# Side-chain swaps in a nanobody against MliC

The target was MliC, the membrane-bound lysozyme inhibitor of c-type lysozyme, from Rhodobacterales.

Target sequence: MKKIALLLAFLPAAAFAEERVFECDAPDAEHPEMAAKLVKYDGQQKGHITIGDIDKDVDVFPGLDTLTYLYIGDGYTLHYNVHPEKGTFDYSASGSKSGWGKGACREITGQ

Starting nanobody, numbered sequentially along the chain: EVQLVESGGGLVQPGGSLTLSCAASGFTISNYLLAWYRQAPGKKRELVAGINKDGYTNYADSVKGRFTISRDNAKNSVYLQMNSLRAEDTAVYYCAAFLQDPEDYSEPLVYWGQGTLVTVSS

The two are predicted to dock like this:
Amino acid sequence: MKKIALLLAFLPAAAFAEERVFECDAPDAEHPEMAAKLVKYDGQQKGHITIGDIDKDVDVFPGLDTLTYLYIGDGYTLHYNVHPEKGTFDYSASGSKSGWGKGACREITGQ
Amino acid sequence: EVQLVESGGGLVQPGGSLTLSCAASGFTISNYLLAWYRQAPGKKRELVAGINKDGYTNYADSVKGRFTISRDNAKNSVYLQMNSLRAEDTAVYYCAAFLQDPEDYSEPLVYWGQGTLVTVSS
């Protein structure tokens, strides 16, 4: 007898509290400060960024194949677009700090 | 010339409604994350609502259920419907655009509007 073990399994509520962690390489040797650790809090539209001297909770905009992190600094804005399936990111800074780049960005399993 | 221009701000009573509009010119919004931020006197600019190029939305906890962001790529515009307004919603509201998926960097990376004042007062 085959069990249609449609273990439409109970996802435990704790699964929504888990974090996703991304480590993004500096995009080039001229911008080492743009290397980033980016955290997405599961079940929330929030996360955390560690980029150079920045160490802040931020709003995160999930999409189909992207996570966008937005940071408003003193006189500038900074945003990172992470593409988890591709293992890449791009960043853009505008204002008193400016620049852009692309690089590798890995999801770290098990945090 | 590239710009974002907000409109629709004004004086409104508590419990009232306003619709903010933000029209983009000089670029096409289809590849941008669009957001409304607000800044009250003496406070930091904070996210109110955002909508990415795929239509996914994000709201500040303080406005969930009262405000609705929408985009109309054909009109090159983003909107904020504000219902059940409260005194704490008083602020200058800014429209912003953030390039989400650049194919090249010939397009503007980030733009901010000049802001529109919303005053909620009885």

All structures and effects on binding were computed, not measured.

1. The nanobody swap V110→W, in CDR3, gave a poorer predicted binder than the starting design, which remained the baseline. Valine had rested against target S94. Tryptophan kept that contact and hydrogen-bonded to the backbone of target A93, but the bonds from binder L99 to target H79 and from binder Q100 to target T68 disappeared. Accommodating the large ring may have disturbed the rest of the loop.

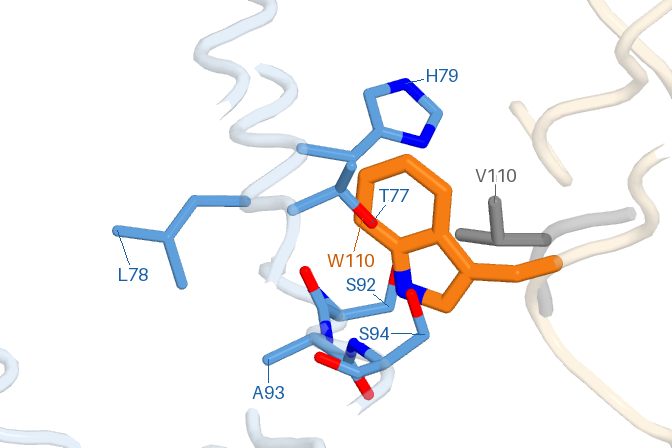
V110→W near target S92, A93 and S94, with the old side chain gray, the new one orange and target residues blue. These views use one predicted model apiece and draw its polar contacts as dashes; the discussion ignores those that don't recur across predictions.

2. With D54→Y in CDR2, predicted affinity decreased sharply. Aspartate had touched target L64 while sitting near the like charge of target D65. Tyrosine removed that possible repulsion, yet the candidate could not be placed reliably on the target, leaving no contacts to explain the loss.

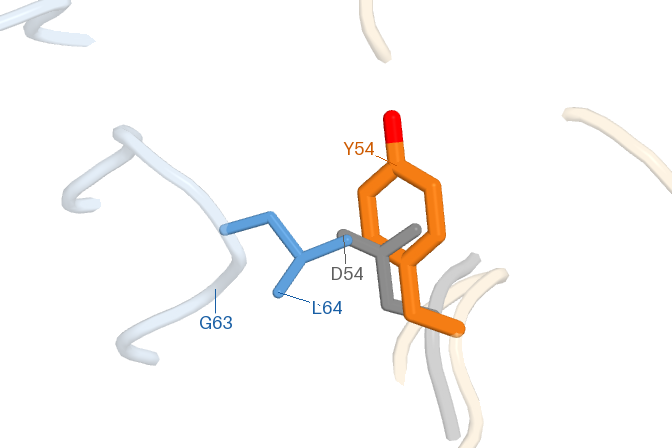
D54→Y beside target G63 and L64.

3. Combining L33→I in CDR1 with L99→Y and P102→S in CDR3 made the modelled interface deteriorate. Isoleucine still met target F61 and T68, but tyrosine only grazed target H79 and N81, which had been hydrogen-bonded to the backbone at position 99. Serine touched target H83 in place of proline's partners, D90 and K102. The whole nanobody shifted, and no single swap could be blamed.

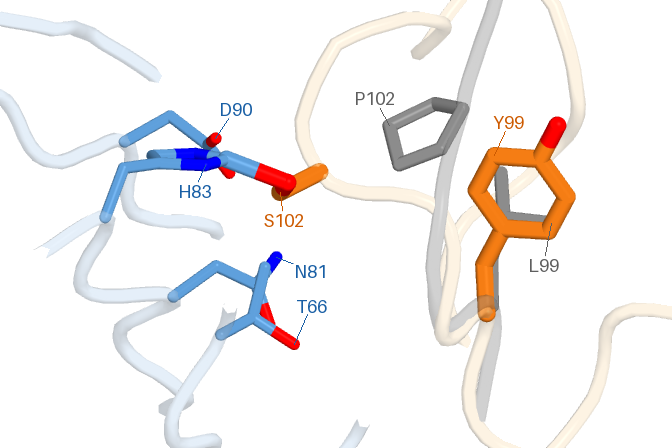
P102→S and L99→Y near target T66, N81, H83 and D90, with the old binder laid onto the new pose.

4. The candidate carrying D54→I and Y56→M in CDR2 and Y105→G in CDR3 was a much poorer predicted binder. No dependable complex emerged. Binder Y56 had only brushed target P62, whereas Y105 had lain against target W100 and K102. Glycine has no side chain to cover that surface, a plausible cost, although the CDR2 swaps may also have contributed.

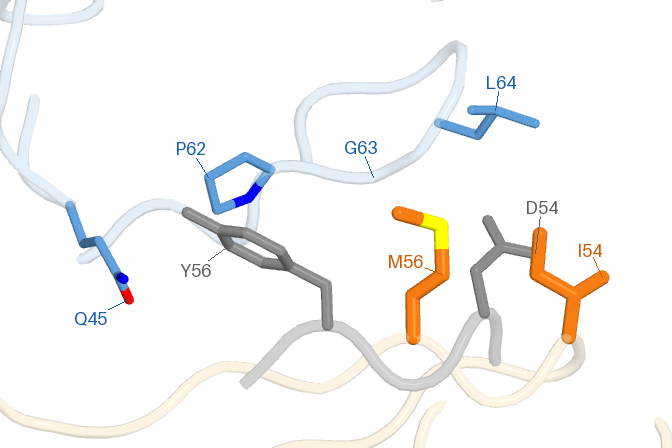
Y56→M and D54→I near target Q45, P62, G63 and L64.

5. Predicted affinity decreased with the conservative swaps Y56→F, D101→E and V110→I. Each found new target partners: G63 and L64 for phenylalanine, T66 and H83 for glutamate, and A93 for isoleucine. However, the backbone of binder L99 lost its hydrogen bond to target H79. Added contact apparently did not make up for what the combination disturbed.

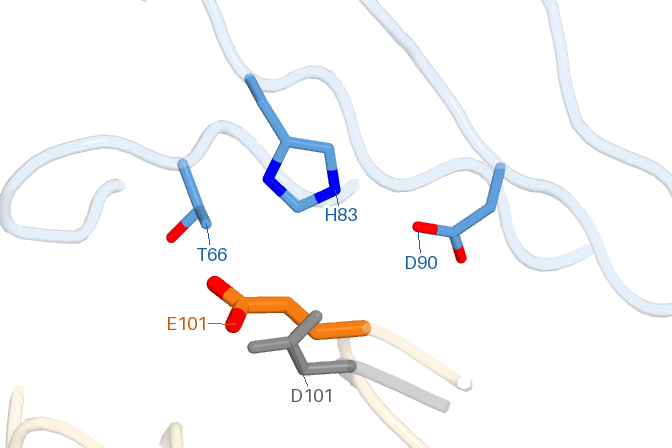
D101→E among target T66, H83 and D90.

6. After G50→K in CDR2, the modelled interface deteriorated severely. Glycine had sat just within reach of target F61, and with lysine there was no trustworthy binding arrangement. A long, charged side chain probably found neither room nor a charge partner beside that aromatic ring.

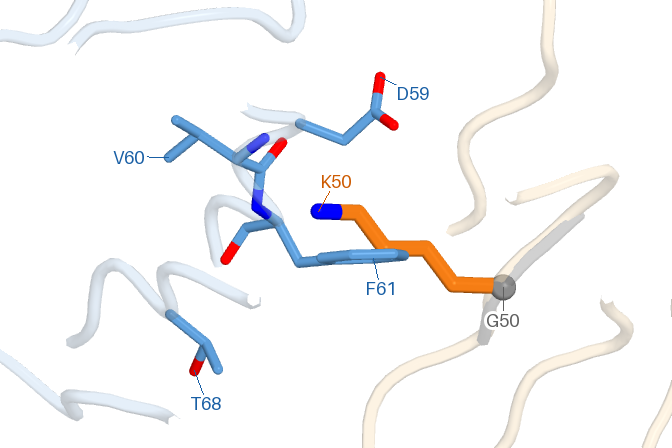
G50→K near target D59, V60, F61 and T68, with the variant laid onto the earlier design's pose.

7. Together, L33→E in CDR1, N58→D in CDR2 and Y105→R in CDR3 greatly decreased predicted affinity. Binder L33 and N58 had both leaned on target F61, and binder Y105 on target W100 and K102. The candidate's placement was uncertain. Charges beside the nonpolar F61, or arginine beside the positive K102, could each have been unfavorable, but their effects were not separated.

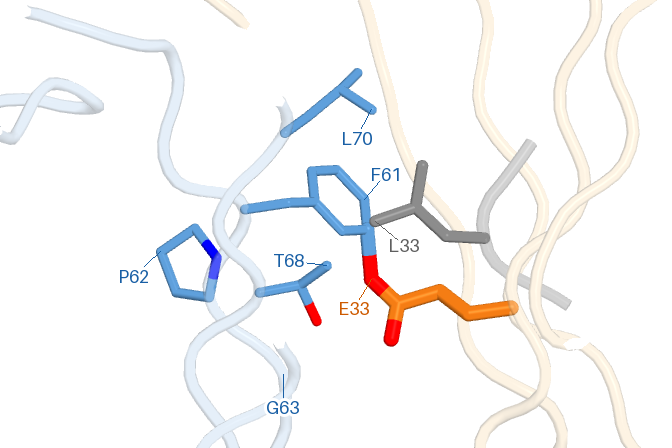
L33→E near target F61, T68 and L70.

8. F98→Q, in CDR3, produced a far poorer predicted binder. Phenylalanine had covered L70 and H79 on the target's strands, and the glutamine candidate had no well-defined position on the target. This patch seemed to need a broad nonpolar face, which a flexible amide could not supply.

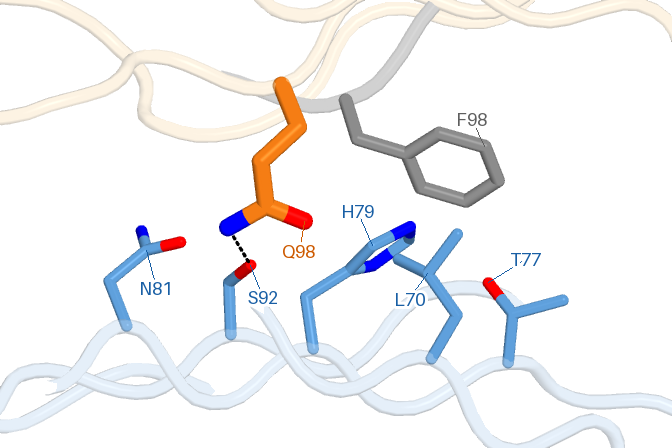
F98→Q near target L70, T77, H79 and N81.

9. The modelled interface deteriorated greatly with Y56→N, L99→N and P102→K. In the baseline, binder L99 had bonded through its backbone to target H79 and N81, and binder P102 had rested on target D90. No reliable structure showed what replaced those contacts. Losing proline's rigidity may have loosened CDR3, though the other swaps could share the responsibility.

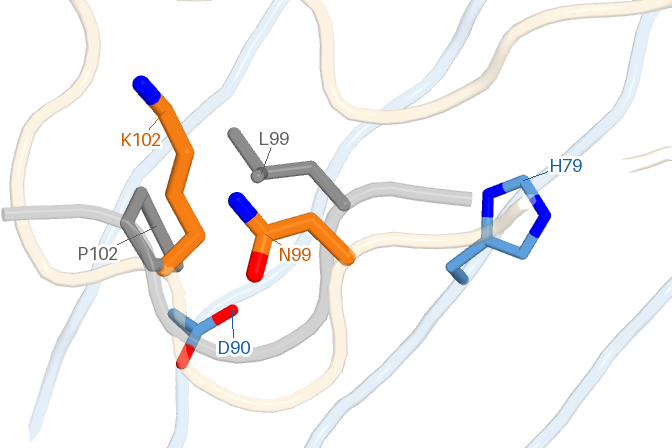
P102→K and L99→N near target H79 and D90.

10. D54→S decreased predicted affinity. The small, neutral serine held no lasting contact with the target, giving up aspartate's touch on target L64, and binder V110 also came away from target S94. Any relief from the negative charge of target D65 appeared to be worth less than the lost packing.

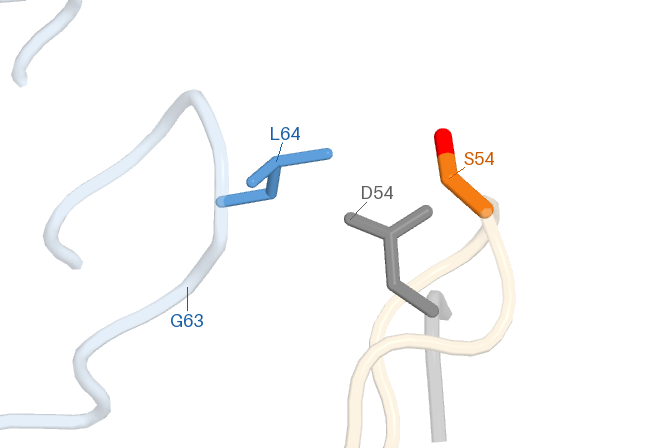
D54→S beside target G63 and L64.

11. D54→M likewise made a poorer predicted binder. Methionine might seem a natural partner for the hydrophobic target L64, but it did not settle there, and the contact between binder V110 and target S94 vanished again. Aromatic, small polar and flexible nonpolar replacements had all fallen short, suggesting that aspartate helped position this part of CDR2.

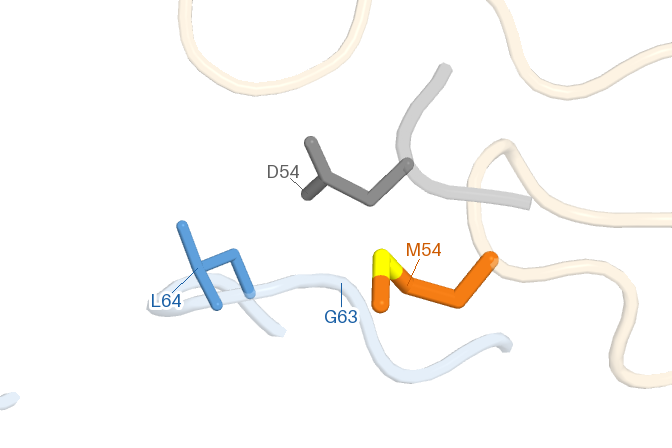
D54→M beside target G63 and L64.

12. Predicted affinity decreased steeply with L33→Y. Leucine had fitted against target F61 and T68, whereas tyrosine yielded no credible docked arrangement. Its longer, rigid side chain and polar tip were probably too much for the space.

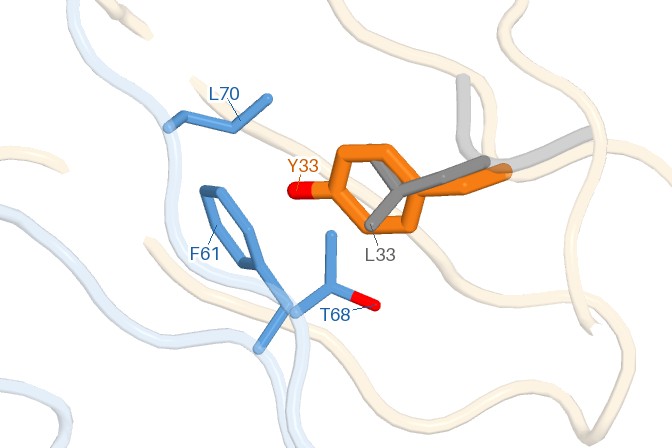
L33→Y near target F61, T68 and L70.

13. N58→K in CDR2, with L109→Y and V110→T in CDR3, left predicted affinity about the same, and the baseline was kept. Lysine formed a salt bridge with target D59 and a hydrogen bond to the backbone of target Q45. Tyrosine retained leucine's contacts with target S92 and W100, and threonine hydrogen-bonded to target S94. Meanwhile, binder D54 left target L64. Gains and losses may have cancelled, especially as polar groups must shed water before they can pair.

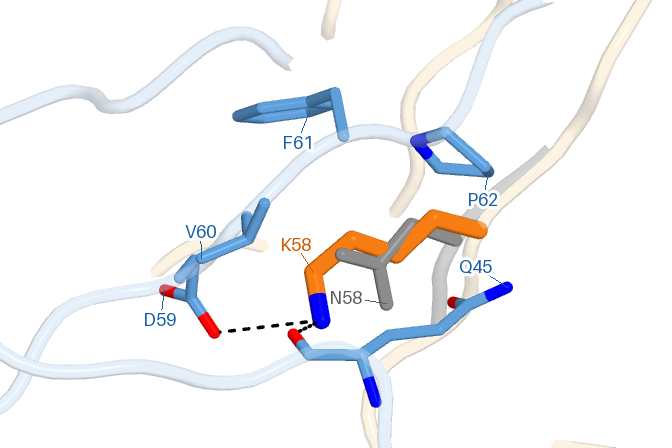
N58→K near target Q45, D59, V60 and F61.

14. With N58→F, the modelled interface deteriorated. Asparagine had touched target Q45 and F61 and hydrogen-bonded to the backbone of target V60. Phenylalanine kept only the F61 contact, and binder L99 lost its backbone bond to target H79. The rigid ring seemed to sacrifice a polar interaction without fitting well enough to repay it.

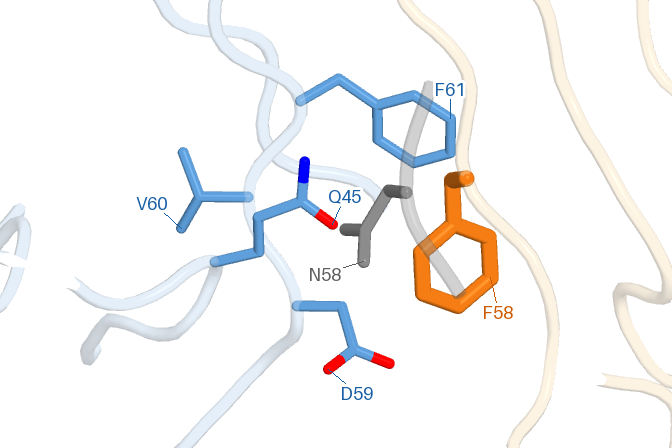
N58→F near target Q45, D59, V60 and F61.

15. L99→A, in CDR3, gave a better predicted binder and became the new baseline. Alanine made the same backbone hydrogen bonds to target H79 and N81 as leucine had, so the contacts alone did not explain the gain. Because this position engaged the target through its main chain, a small side chain may have let the loop sit more comfortably.

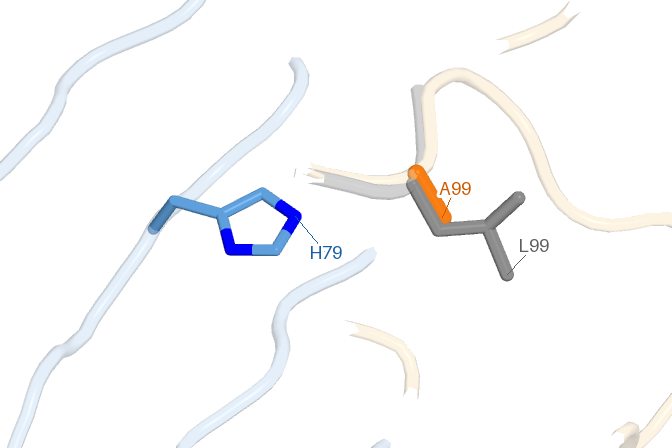
L99→A beside target H79.

16. Adding N58→L to the A99 baseline increased predicted affinity, and both swaps were carried forward. Leucine gave up the hydrogen bond to the backbone of target V60 but nestled against target Q45, D59, V60, F61 and P62. Since phenylalanine had fared worse here, hydrophobicity alone was an unlikely explanation. Leucine branches much as asparagine does, and probably added nonpolar contact in a shape the site could accept.

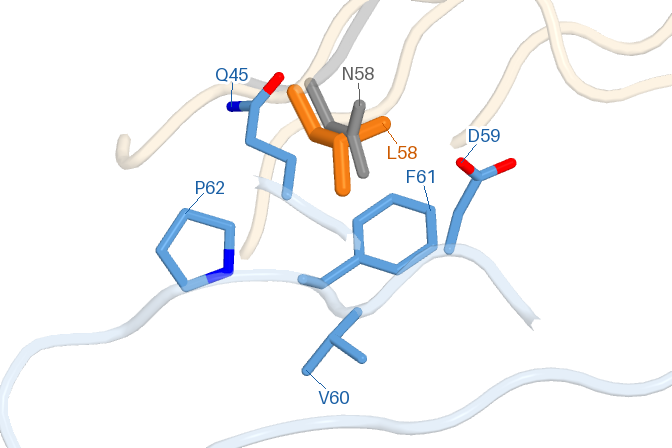
N58→L among target Q45, D59, V60, F61 and P62.

17. V110→Q made a poorer predicted binder than the baseline carrying L58 and A99. Glutamine replaced valine's packing against target S94 with hydrogen bonds to target S92 and S94. Serines can bond to water just as readily, so the new bonds may not have repaid the cost of fixing a flexible side chain in this setting.

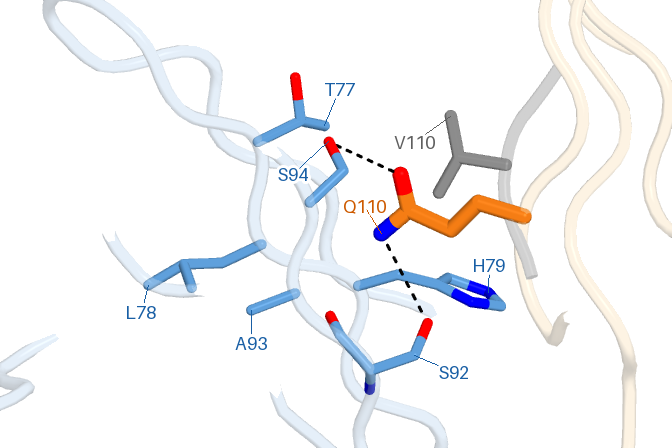
V110→Q near target H79, S92, A93 and S94.

18. The modelled interface deteriorated after L33→T. The shorter, more polar threonine lost target F61 and only skimmed target T68 and H79. Binder L47 also left F61, and the hydrogen bonds from binder N52 to target P62 and from binder Q100 to target T68 broke. A new salt bridge between binder D101 and target K102 did not compensate, suggesting that leucine supported the surrounding contacts as well as its own.

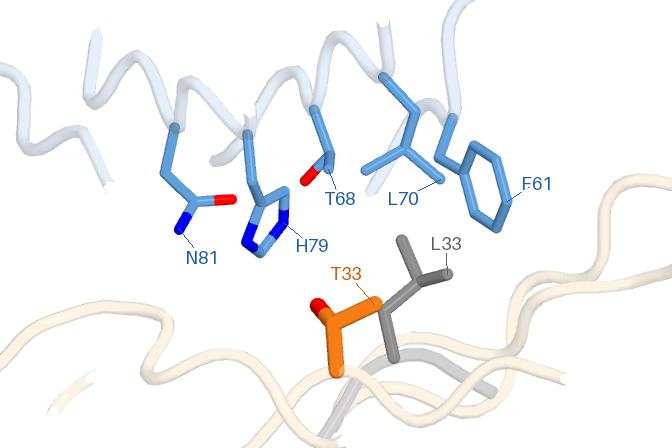
L33→T near target F61, T68, L70 and H79.

19. With I29→F in CDR1, K53→I in CDR2 and V110→Q in CDR3, the modelled interface improved, and all three swaps were kept. Positions 29 and 53 had no persistent target contact before or after, while Q110 traded valine's contact with target S94 for a hydrogen bond to target S92. Binder D54 gained a bond to the backbone of target L64, and binder Q100 exchanged target T68 for T66 and N81, although framework L47 lost target D59 and F61. Since V110→Q alone had been unfavorable on the same baseline, one or both companion swaps presumably made the difference, perhaps by adjusting the loops.

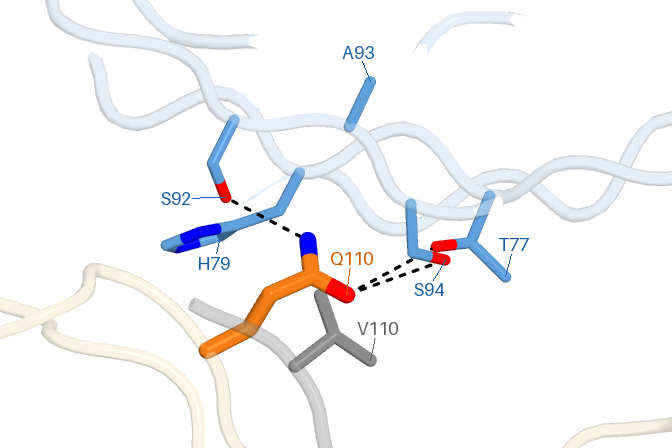
V110→Q near target T77, H79, S92 and S94.

Candidate 19 was the best design overall, carrying I29→F, K53→I, N58→L, L99→A and V110→Q. It was a far better predicted binder than the starting nanobody, and its interface was modelled with confidence.

Final sequence: EVQLVESGGGLVQPGGSLTLSCAASGFTFSNYLLAWYRQAPGKKRELVAGINIDGYTLYADSVKGRFTISRDNAKNSVYLQMNSLRAEDTAVYYCAAFAQDPEDYSEPLQYWGQGTLVTVSS

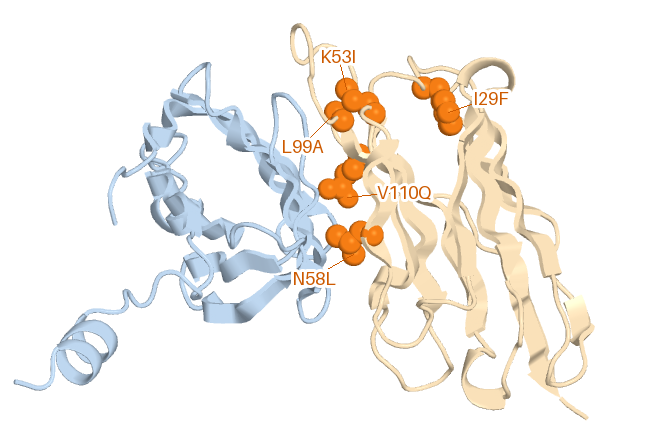
The final complex, with the target pale blue, the binder pale orange and the side chains that differ from the start as orange spheres.

Against this target, the predictions favored medium-sized nonpolar side chains around target F61, with leucine preferred at binder positions 33 and 58. Aromatic rings at either position, threonine at 33 and lysine in place of binder G50 were all disfavored. Beside target L64, binder D54 outperformed every replacement tried, despite starting near a like charge.

Along the target's strands, the predictions favored the aromatic binder F98 over target L70 and H79, and a small residue at binder position 99 with its backbone bonded to target H79 and N81. Candidates that lost the H79 bond were consistently poorer predicted binders. Binder P102, Y105 and L109 covered the patch formed by target D90, S92, W100 and K102, although they were only ever changed alongside other residues. Binder position 110 depended on context: tryptophan was disfavored, and glutamine was part of an improvement only together with F29 and I53. Overall, the predictions favored a close fit that preserved backbone hydrogen bonds, and an extra polar bond or salt bridge was not enough to ensure a gain.